# Nanobody substitutions against an archaeal 8-oxo-dGTP diphosphatase

Target, the 8-oxo-dGTP diphosphatase from a Candidatus Woesearchaeota archaeon: MRTVVKIALINNENKVLLNLRDRDHPENPHVWAFLGGGVDKGETEEEALLREVKEEIDYELKEYKKIKEVFLEKIGKRIFYVGKIDKEINELTLREGEEIKFFNYEETKEIKINKLHLEVLKKIYEK

Starting nanobody (VHH): EVQLQASGGGLVQAGGSLRLSCAASGSSFIIIAVAWYRQSPGKERELVAKSSNGKTKYADSVKGRFTISNDAAKNTVDLQMNSLKPEDTAVYYCNAYVIELGPSPFSSDDVWGQGTQVTVSS

Predicted complex (target, then binder):
């Protein structure tokens, strides 16, 4: 089972960056989710996080913090980060998924979003 | 450590306007929510305006007269106060809910700025 790293990237307008999963995804097509991916052999969790963010949107992640670890039975470990992003959508290059978009927290409750990721957003935005 | 600095207070005639600013400084952080409070002599501190999660909230006594906004160029959160009344006289405080991104363990917390005096004369 593979460890996966995920990040909620938040901009200067306090909005979170989400990625729309491909229409052809077998389990959850067209679901909004955090950026991230699996930890490769020989990588640390943070090395994987930096690599995935660079691969997915061509961004050099600098400011982040681990906020939660979750073990999903029969699936594996998920590690969630929060981080800062100082780029606008038009300054980013999308390399995976169908779309990236910034949402304010209230909007994330109204879209088709990964349920675990929504719980992580609640931890970030609600006291 | 994140610090807040409120500024822009002063003396103004009734019907006039002032603009308050709240500037955040310090290490790497994310501001989740900001608020302005005020306190008149002999009274408890009261919420004036709050901005969080894409929404704003105002005390009934200031609705339509005060506007909270973000000034990205100055990295400040401002309170525009129009049609000022003598009862708006108070010390105004800014407050922020912050996530610190540094390497040390940190829980999110409320940060308070020092107050700025607003005096509205008749």
């Amino acid at each position: 089972m593979r460890t996966v790293v995920k990040i909620a990237l938040i901009n200067n307008e306090n909005k979170v960056l989400l990625n729309l999963r491909d229409r052809d995804h077998p389990e959850n097509p067209h679901v909004w989710a955090f950026l991230g991916g699996g930890v490769d052999k020989g990588e640390t969790e943070e090395e994987a996080l930096l690599r995935e963010v660079k691969e997915e949107i061509d961004y050099e992640l600098k400011e982040y913090k681990k906020i939660k670890e979750v073990f999903l039975e029969k699936i594996g470990k998920r590690i969630f980060y929060v981080g800062k992003i100082d780029k606008e959508i038009n300054e980013l290059t999308l390399r995976e998924g169908e779309e990236i978009k910034f949402f304010n927290y209230e909007e994330t409750k109204e879209i088709k979003i990964n349920k675990l990721h929504l719980e992580v957003l609640k931890k970030i935005y609600e006291k | 450590e994140v610090q807040l600095q409120a500024s822009g207070g002063g003396l103004v005639q009734a019907g006039g306007s002032l603009r308050l600013s709240c500037a955040a400084s310090g290490s790497s952080f994310i501001i989740i929510a900001v608020a302005w409070y005020r306190q008149s002599p002999g009274k408890e501190r009261e919420l004036v305006a709050k901005s969080s999660n894409g929404k704003t909230k105002y005390a009934d006594s200031v609705k339509g007269r005060f506007t909270i906004s973000n000034d990205a160029a100055k990295n400040t959160v401002d309170l525009q106060m129009n049609s000022l009344k003598p009862e708006d006289t108070a010390v105004y405080y800014c407050n922020a809910y912050v996530i610190e991104l540094g390497p040390s363990p940190f829980s999110s917390d409320d940060v308070w700025g020092q107050g700025t005096q607003v005096t509205v004369s008749s």

Residues are numbered sequentially along each chain. Nothing here is measured: all structures and effects on binding are computed.

The site spans strands, helices and loops. The nanobody's CDR1 meets target Ile10, Asn14, Glu63, Lys84 and Tyr125, while CDR2 rests on Tyr105 and Glu106. CDR3 reaches Glu63, Lys65, Ile124 and Lys127.

Every substitution is in the nanobody. Each variant is built from and compared with the working design, the best so far.

## Ser28Gly/Leu101Ser

Ser28 in CDR1 hydrogen-bonds to target Glu63, and Leu101 in CDR3 packs against the same residue. With both replaced, predicted affinity decreases sharply. No reliable bound arrangement emerges. Losing a hydroxyl and a hydrophobic side chain may leave Glu63 poorly held, but the two effects cannot be separated.

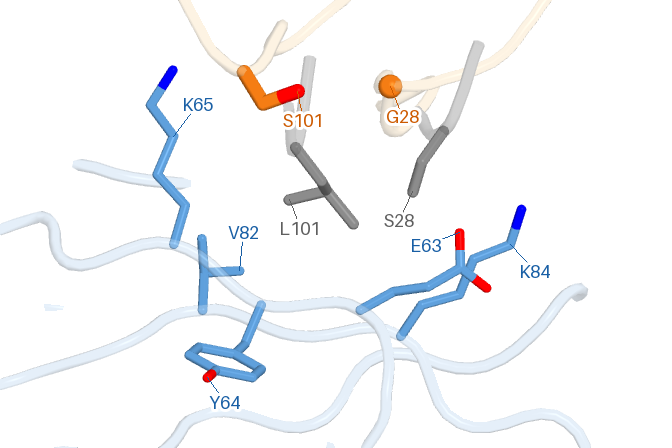
Ser28Gly/Leu101Ser overlaid on the earlier pose near Glu63, with old side chains gray, new ones orange and target residues blue. These views use one predicted model apiece and draw its polar contacts as dashes; the text goes by what most predictions agree on, which may be fewer bonds.

## Leu101Arg/Pro105Arg

Leu101 lies against target Glu63, while Pro105, also in CDR3, only grazes Lys65. This variant comes out far behind in the prediction, and its placement is uncertain. Arginine could in principle pair with Glu63, but the added positive charges may be unwelcome among the nearby target lysines.

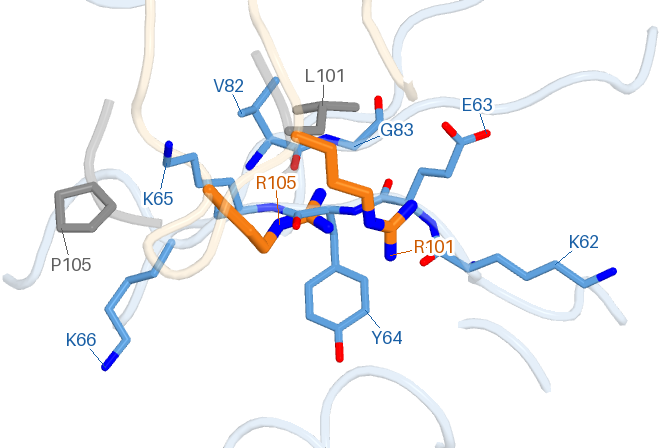
Leu101Arg/Pro105Arg overlaid on the earlier pose, with target Lys62, Glu63 and Lys65.

## Ile32Leu

In CDR1, Ile32 packs against target Tyr125 and hydrogen-bonds through its backbone to Asn14. Leucine leaves predicted affinity essentially unchanged, so isoleucine stays. Leu32 touches Ile124 as well as Tyr125, the bond to Asn14 passes to nanobody Ile31, and Ser104 gains a bond to target Lys65. Either hydrophobic isomer seems to fit.

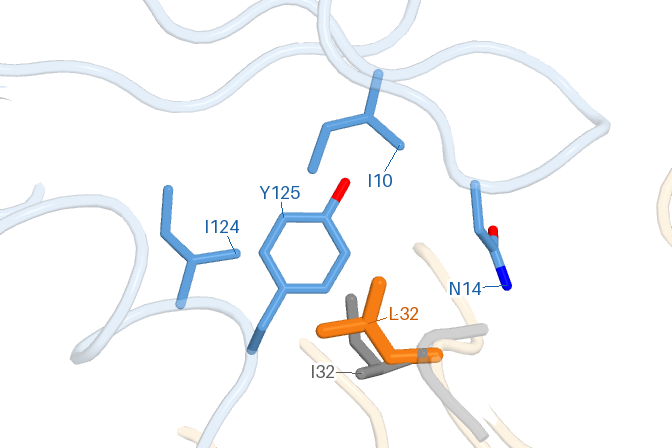
Ile32Leu with target Asn14, Ile124 and Tyr125.

## Leu101Gln

Here only the leucine against target Glu63 changes. The modelled interaction gets much weaker, with no dependable pose. Glutamine is not much larger but ends in a polar amide, which suggests that leucine's nonpolar surface matters even beside an acidic residue.

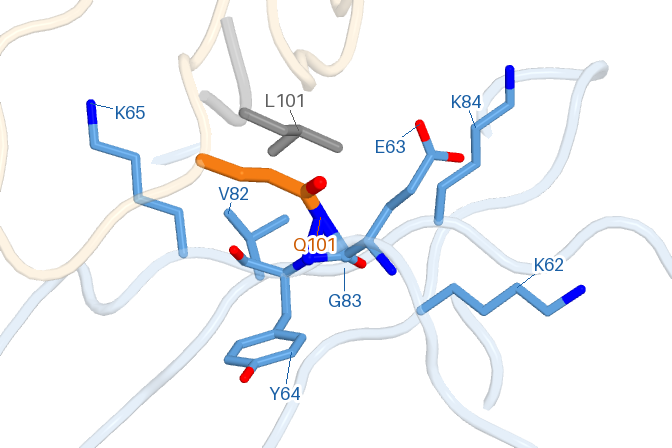
Leu101Gln with target Glu63, Tyr64 and Val82.

## Ile99Thr/Gly102Arg

In CDR3, Ile99 packs against target Ile124, and Gly102 sits at the edge of Lys65. The pair is expected to reduce affinity greatly, and the nanobody cannot be placed with confidence. Threonine offers less hydrophobic surface and arginine brings positive charge near a lysine; either could be responsible.

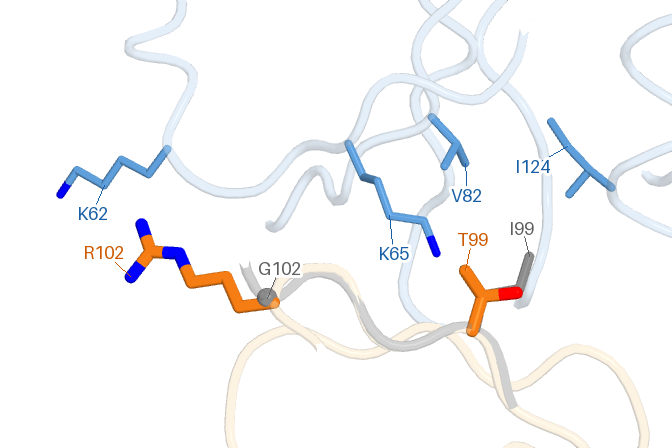
Ile99Thr/Gly102Arg with target Lys65, Val82 and Ile124.

## Tyr97Gln/Glu100Asp

Tyr97 in CDR3 leans on target Lys127, and the backbone of Glu100 hydrogen-bonds to Lys65. Predicted affinity increases, and this variant becomes the working design.

Gln97 still touches Lys127 and adds a hydrogen bond to the backbone of target Tyr125, while Asp100 keeps the bond to Lys65. Elsewhere, nanobody Ile30 now packs on target Gly83, and Ile99 and Phe106 on Val82. The smaller side chains may let the loops settle closer, though neither substitution can be credited alone.

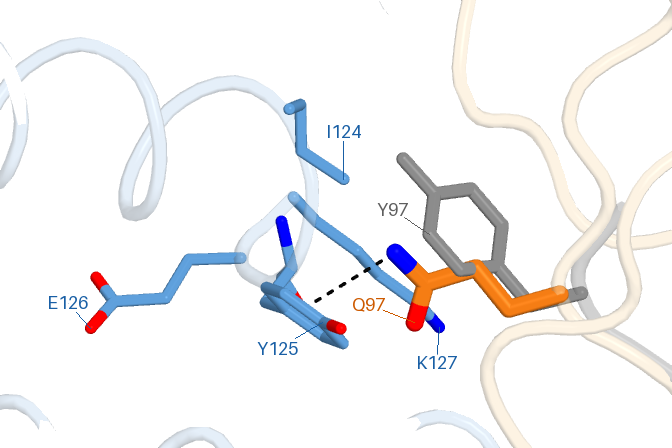
Tyr97Gln with target Ile124, Tyr125 and Lys127.

## Gly102Asp/Ser104Arg

In the new working design, Gly102 and Ser104 both make backbone hydrogen bonds to target Lys65. Replacing them makes the modelled interaction far weaker. Those bonds survive, but Gln97 loses its bond to target Tyr125, and Ile99 and Phe106 come away from Val82. Larger, charged side chains may reshape CDR3 at the expense of contacts elsewhere.

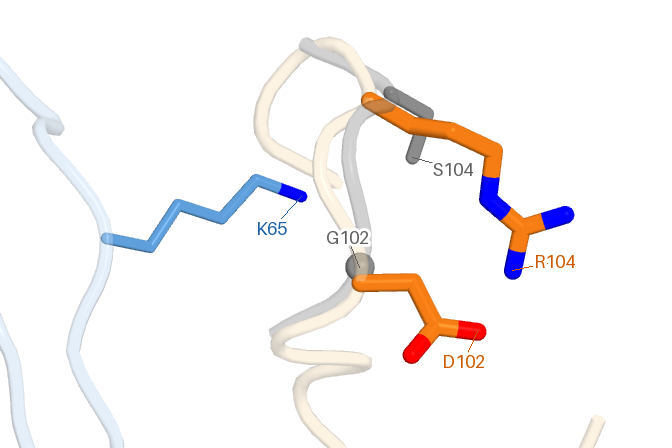
Gly102Asp/Ser104Arg with target Lys65.

## Ser28Asn/Asp110Arg

Ser28 hydrogen-bonds to target Glu63, and Asp110 in CDR3 forms a salt bridge with Lys127. The variant comes out behind in the prediction. Asn28 touches Glu63 without the hydrogen bond, and Arg110 finds no lasting partner, plausibly because it carries the same charge as Lys127. Either loss could contribute.

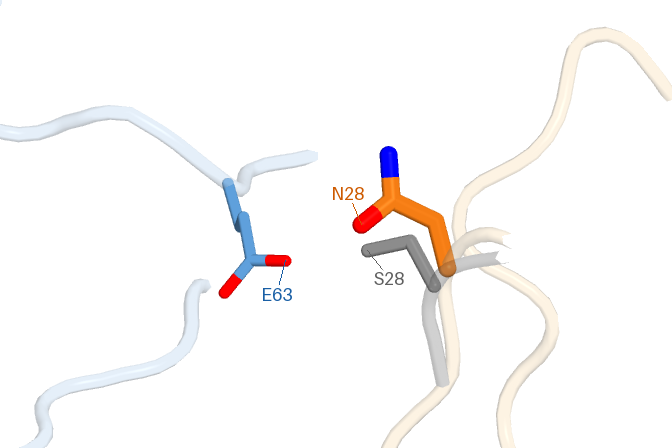
Ser28Asn with target Glu63.

## Leu101Gln with Gln97 and Asp100 in place

Leu101 still packs against target Glu63 in this background. Glutamine is again expected to reduce affinity sharply, and again gives no trustworthy pose. The altered CDR3 apparently cannot compensate for a polar residue here.

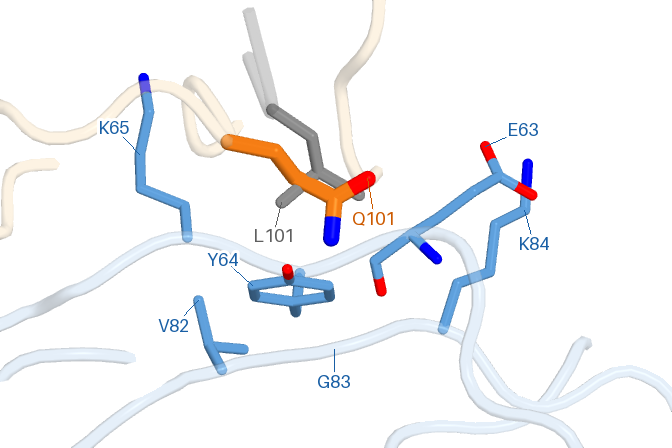
Leu101Gln overlaid on the earlier pose, with target Glu63, Tyr64 and Val82.

## Leu101Tyr

An aromatic ring now takes leucine's place against target Glu63. Predicted affinity decreases steeply.

Tyr101 spreads across target Glu63, Tyr64, Val82, Gly83 and Lys84, and nanobody Ile32 gains packing on Asn14. However, Phe29 loses its backbone bond to target Lys84, Ile30 leaves Gly83, and Ser108 loses its bond to the Ile124 backbone. The ring probably crowds the neighboring CDR1, so a side chain can touch more while the whole interface fits worse.

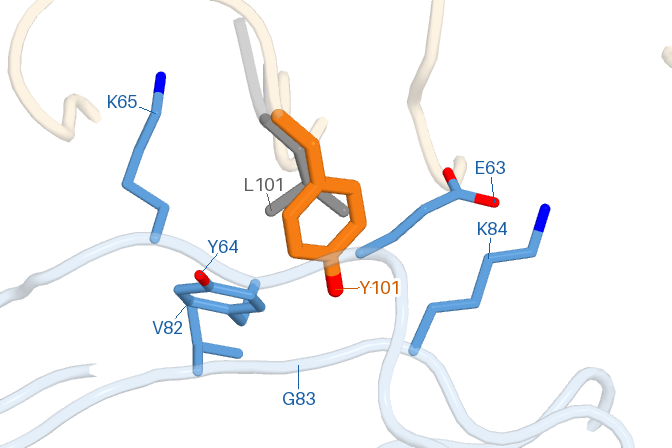
Leu101Tyr with target Glu63, Tyr64, Val82, Gly83 and Lys84.

## Ser28Ala/Ile31Glu

Ser28 offers its hydroxyl to target Glu63, while Ile31 in CDR1 only brushes Asn14. The prediction puts this variant far behind. Ala28 packs on Glu63 but cannot form the side-chain hydrogen bond, and Glu31 remains peripheral. In CDR3, Gln97 loses its bond to target Tyr125, and Phe106 leaves Val82 and Ile124. The local contacts do not explain these distant losses.

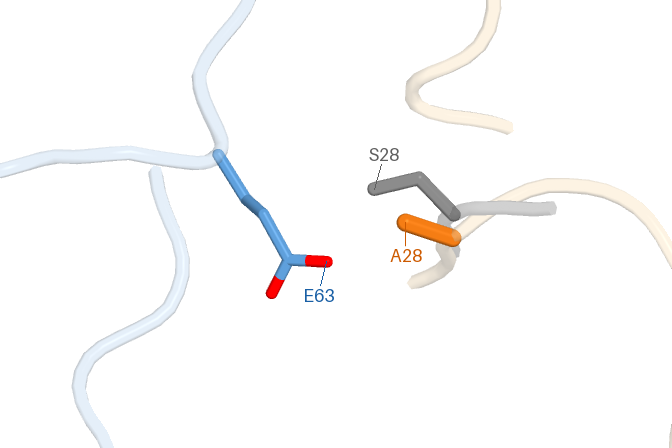
Ser28Ala with target Glu63.

## Leu101Asn

Asparagine replaces the leucine against target Glu63 with a side chain of similar shape. The modelled interaction gets much weaker, and no convincing pose is found. Together with glutamine and tyrosine, this suggests that the position needs both nonpolar character and moderate size.

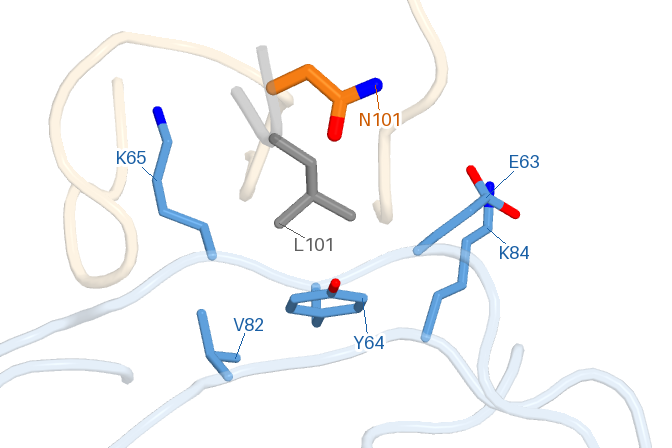
Leu101Asn overlaid on the earlier pose, with target Glu63, Tyr64 and Val82.

## Ser108Val

Ser108 in CDR3 hydrogen-bonds to the backbone of target Ile124. Valine is expected to enhance affinity, and it is carried into the working design.

Val108 packs against target Ile124 and Lys127. Serine's hydrogen bond goes, as do the bond from Gln97 to target Tyr125 and the salt bridge from Asp110 to Lys127. Burying nonpolar surface against isoleucine and the lysine's hydrocarbon stem probably outweighs these polar contacts, which must compete with water.

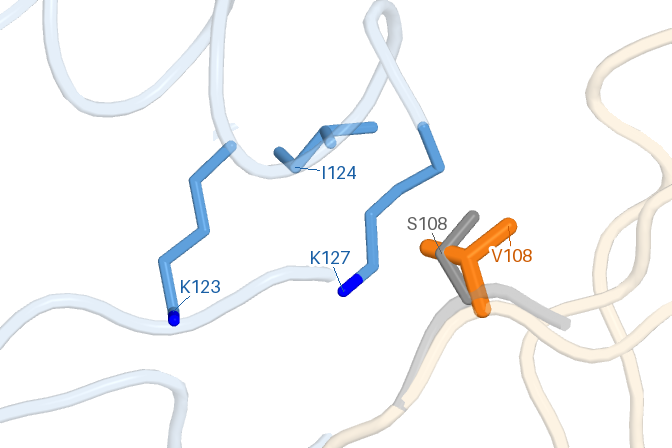
Ser108Val with target Lys123, Ile124 and Lys127.

## Ser28Gly/Ile30Tyr

Ser28 bonds to target Glu63, and Ile30 in CDR1 nestles against Ile10, Gly83 and Lys84. Predicted affinity falls a long way, and the bound arrangement becomes uncertain. Tyrosine may be too bulky for this spot, but glycine also removes a hydrogen bond and may loosen the loop.

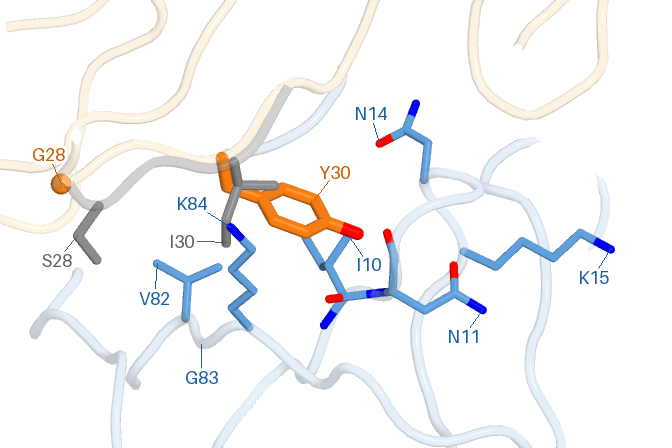
Ser28Gly/Ile30Tyr overlaid on the earlier pose, with target Ile10, Gly83 and Lys84.

## Ser27Thr

Ser27 in CDR1 makes only glancing contact with target Glu63. With threonine the prediction is about level, so serine stays. Thr27 is just as peripheral, and its extra methyl group seems to have nothing to pack against.

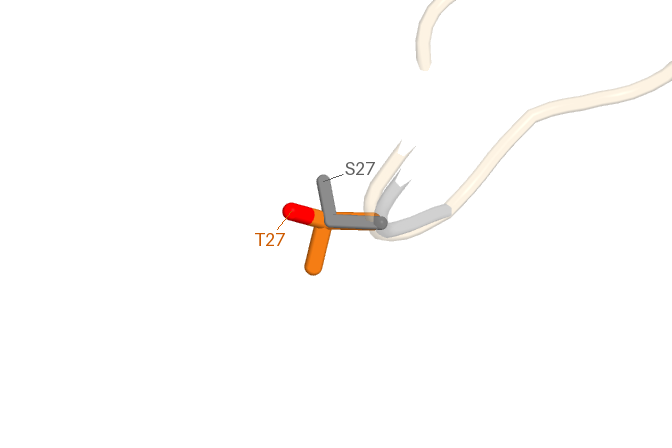
Ser27Thr, with no target residue close enough to be drawn.

## The resulting design

The best design carries Tyr97Gln/Glu100Asp/Ser108Val: EVQLQASGGGLVQAGGSLRLSCAASGSSFIIIAVAWYRQSPGKERELVAKSSNGKTKYADSVKGRFTISNDAAKNTVDLQMNSLKPEDTAVYYCNAQVIDLGPSPFSVDDVWGQGTQVTVSS

It comes out far ahead of the starting nanobody in the prediction, although its interface is modelled with only moderate confidence.

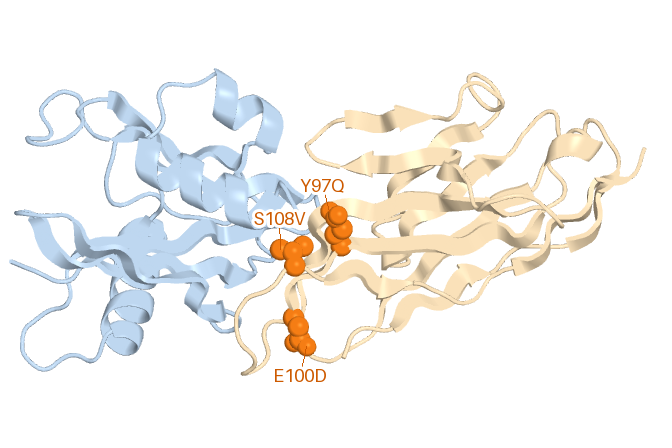
The final complex, with the target pale blue, the nanobody pale orange and the side chains that differ from the start as orange spheres.

## What this target wants

The predictions favor hydrophobic side chains of fitting size. The clearest case is nanobody Leu101, against target Glu63 and Tyr64, where polar amides and tyrosine all fare badly. Valine is favored over serine at 108, against target Ile124 and Lys127. Ile99 and Phe106 cover target Val82, Ile30 meets Ile10, and either isoleucine or leucine serves at 32, beside Tyr125. Gln97 and Asp100 are favored as a pair.

Polar contacts complete the modelled interface. The backbones of nanobody Asp100, Gly102 and Ser104 hold target Lys65, those of Phe29 and Ile32 hold Lys84 and Asn14, and the Ser28 hydroxyl meets Glu63. Every variant replacing Ser28 falls behind, though always alongside another substitution. The CDR2 contacts with target Tyr105 and Glu106 remain untested.

The predictions argue against bulk that crowds CDR1 and, from paired substitutions only, against arginine in CDR3 near the target's lysines. They also favor overall fit above any single polar bond, since a hydrogen bond or salt bridge can be worth trading for good packing.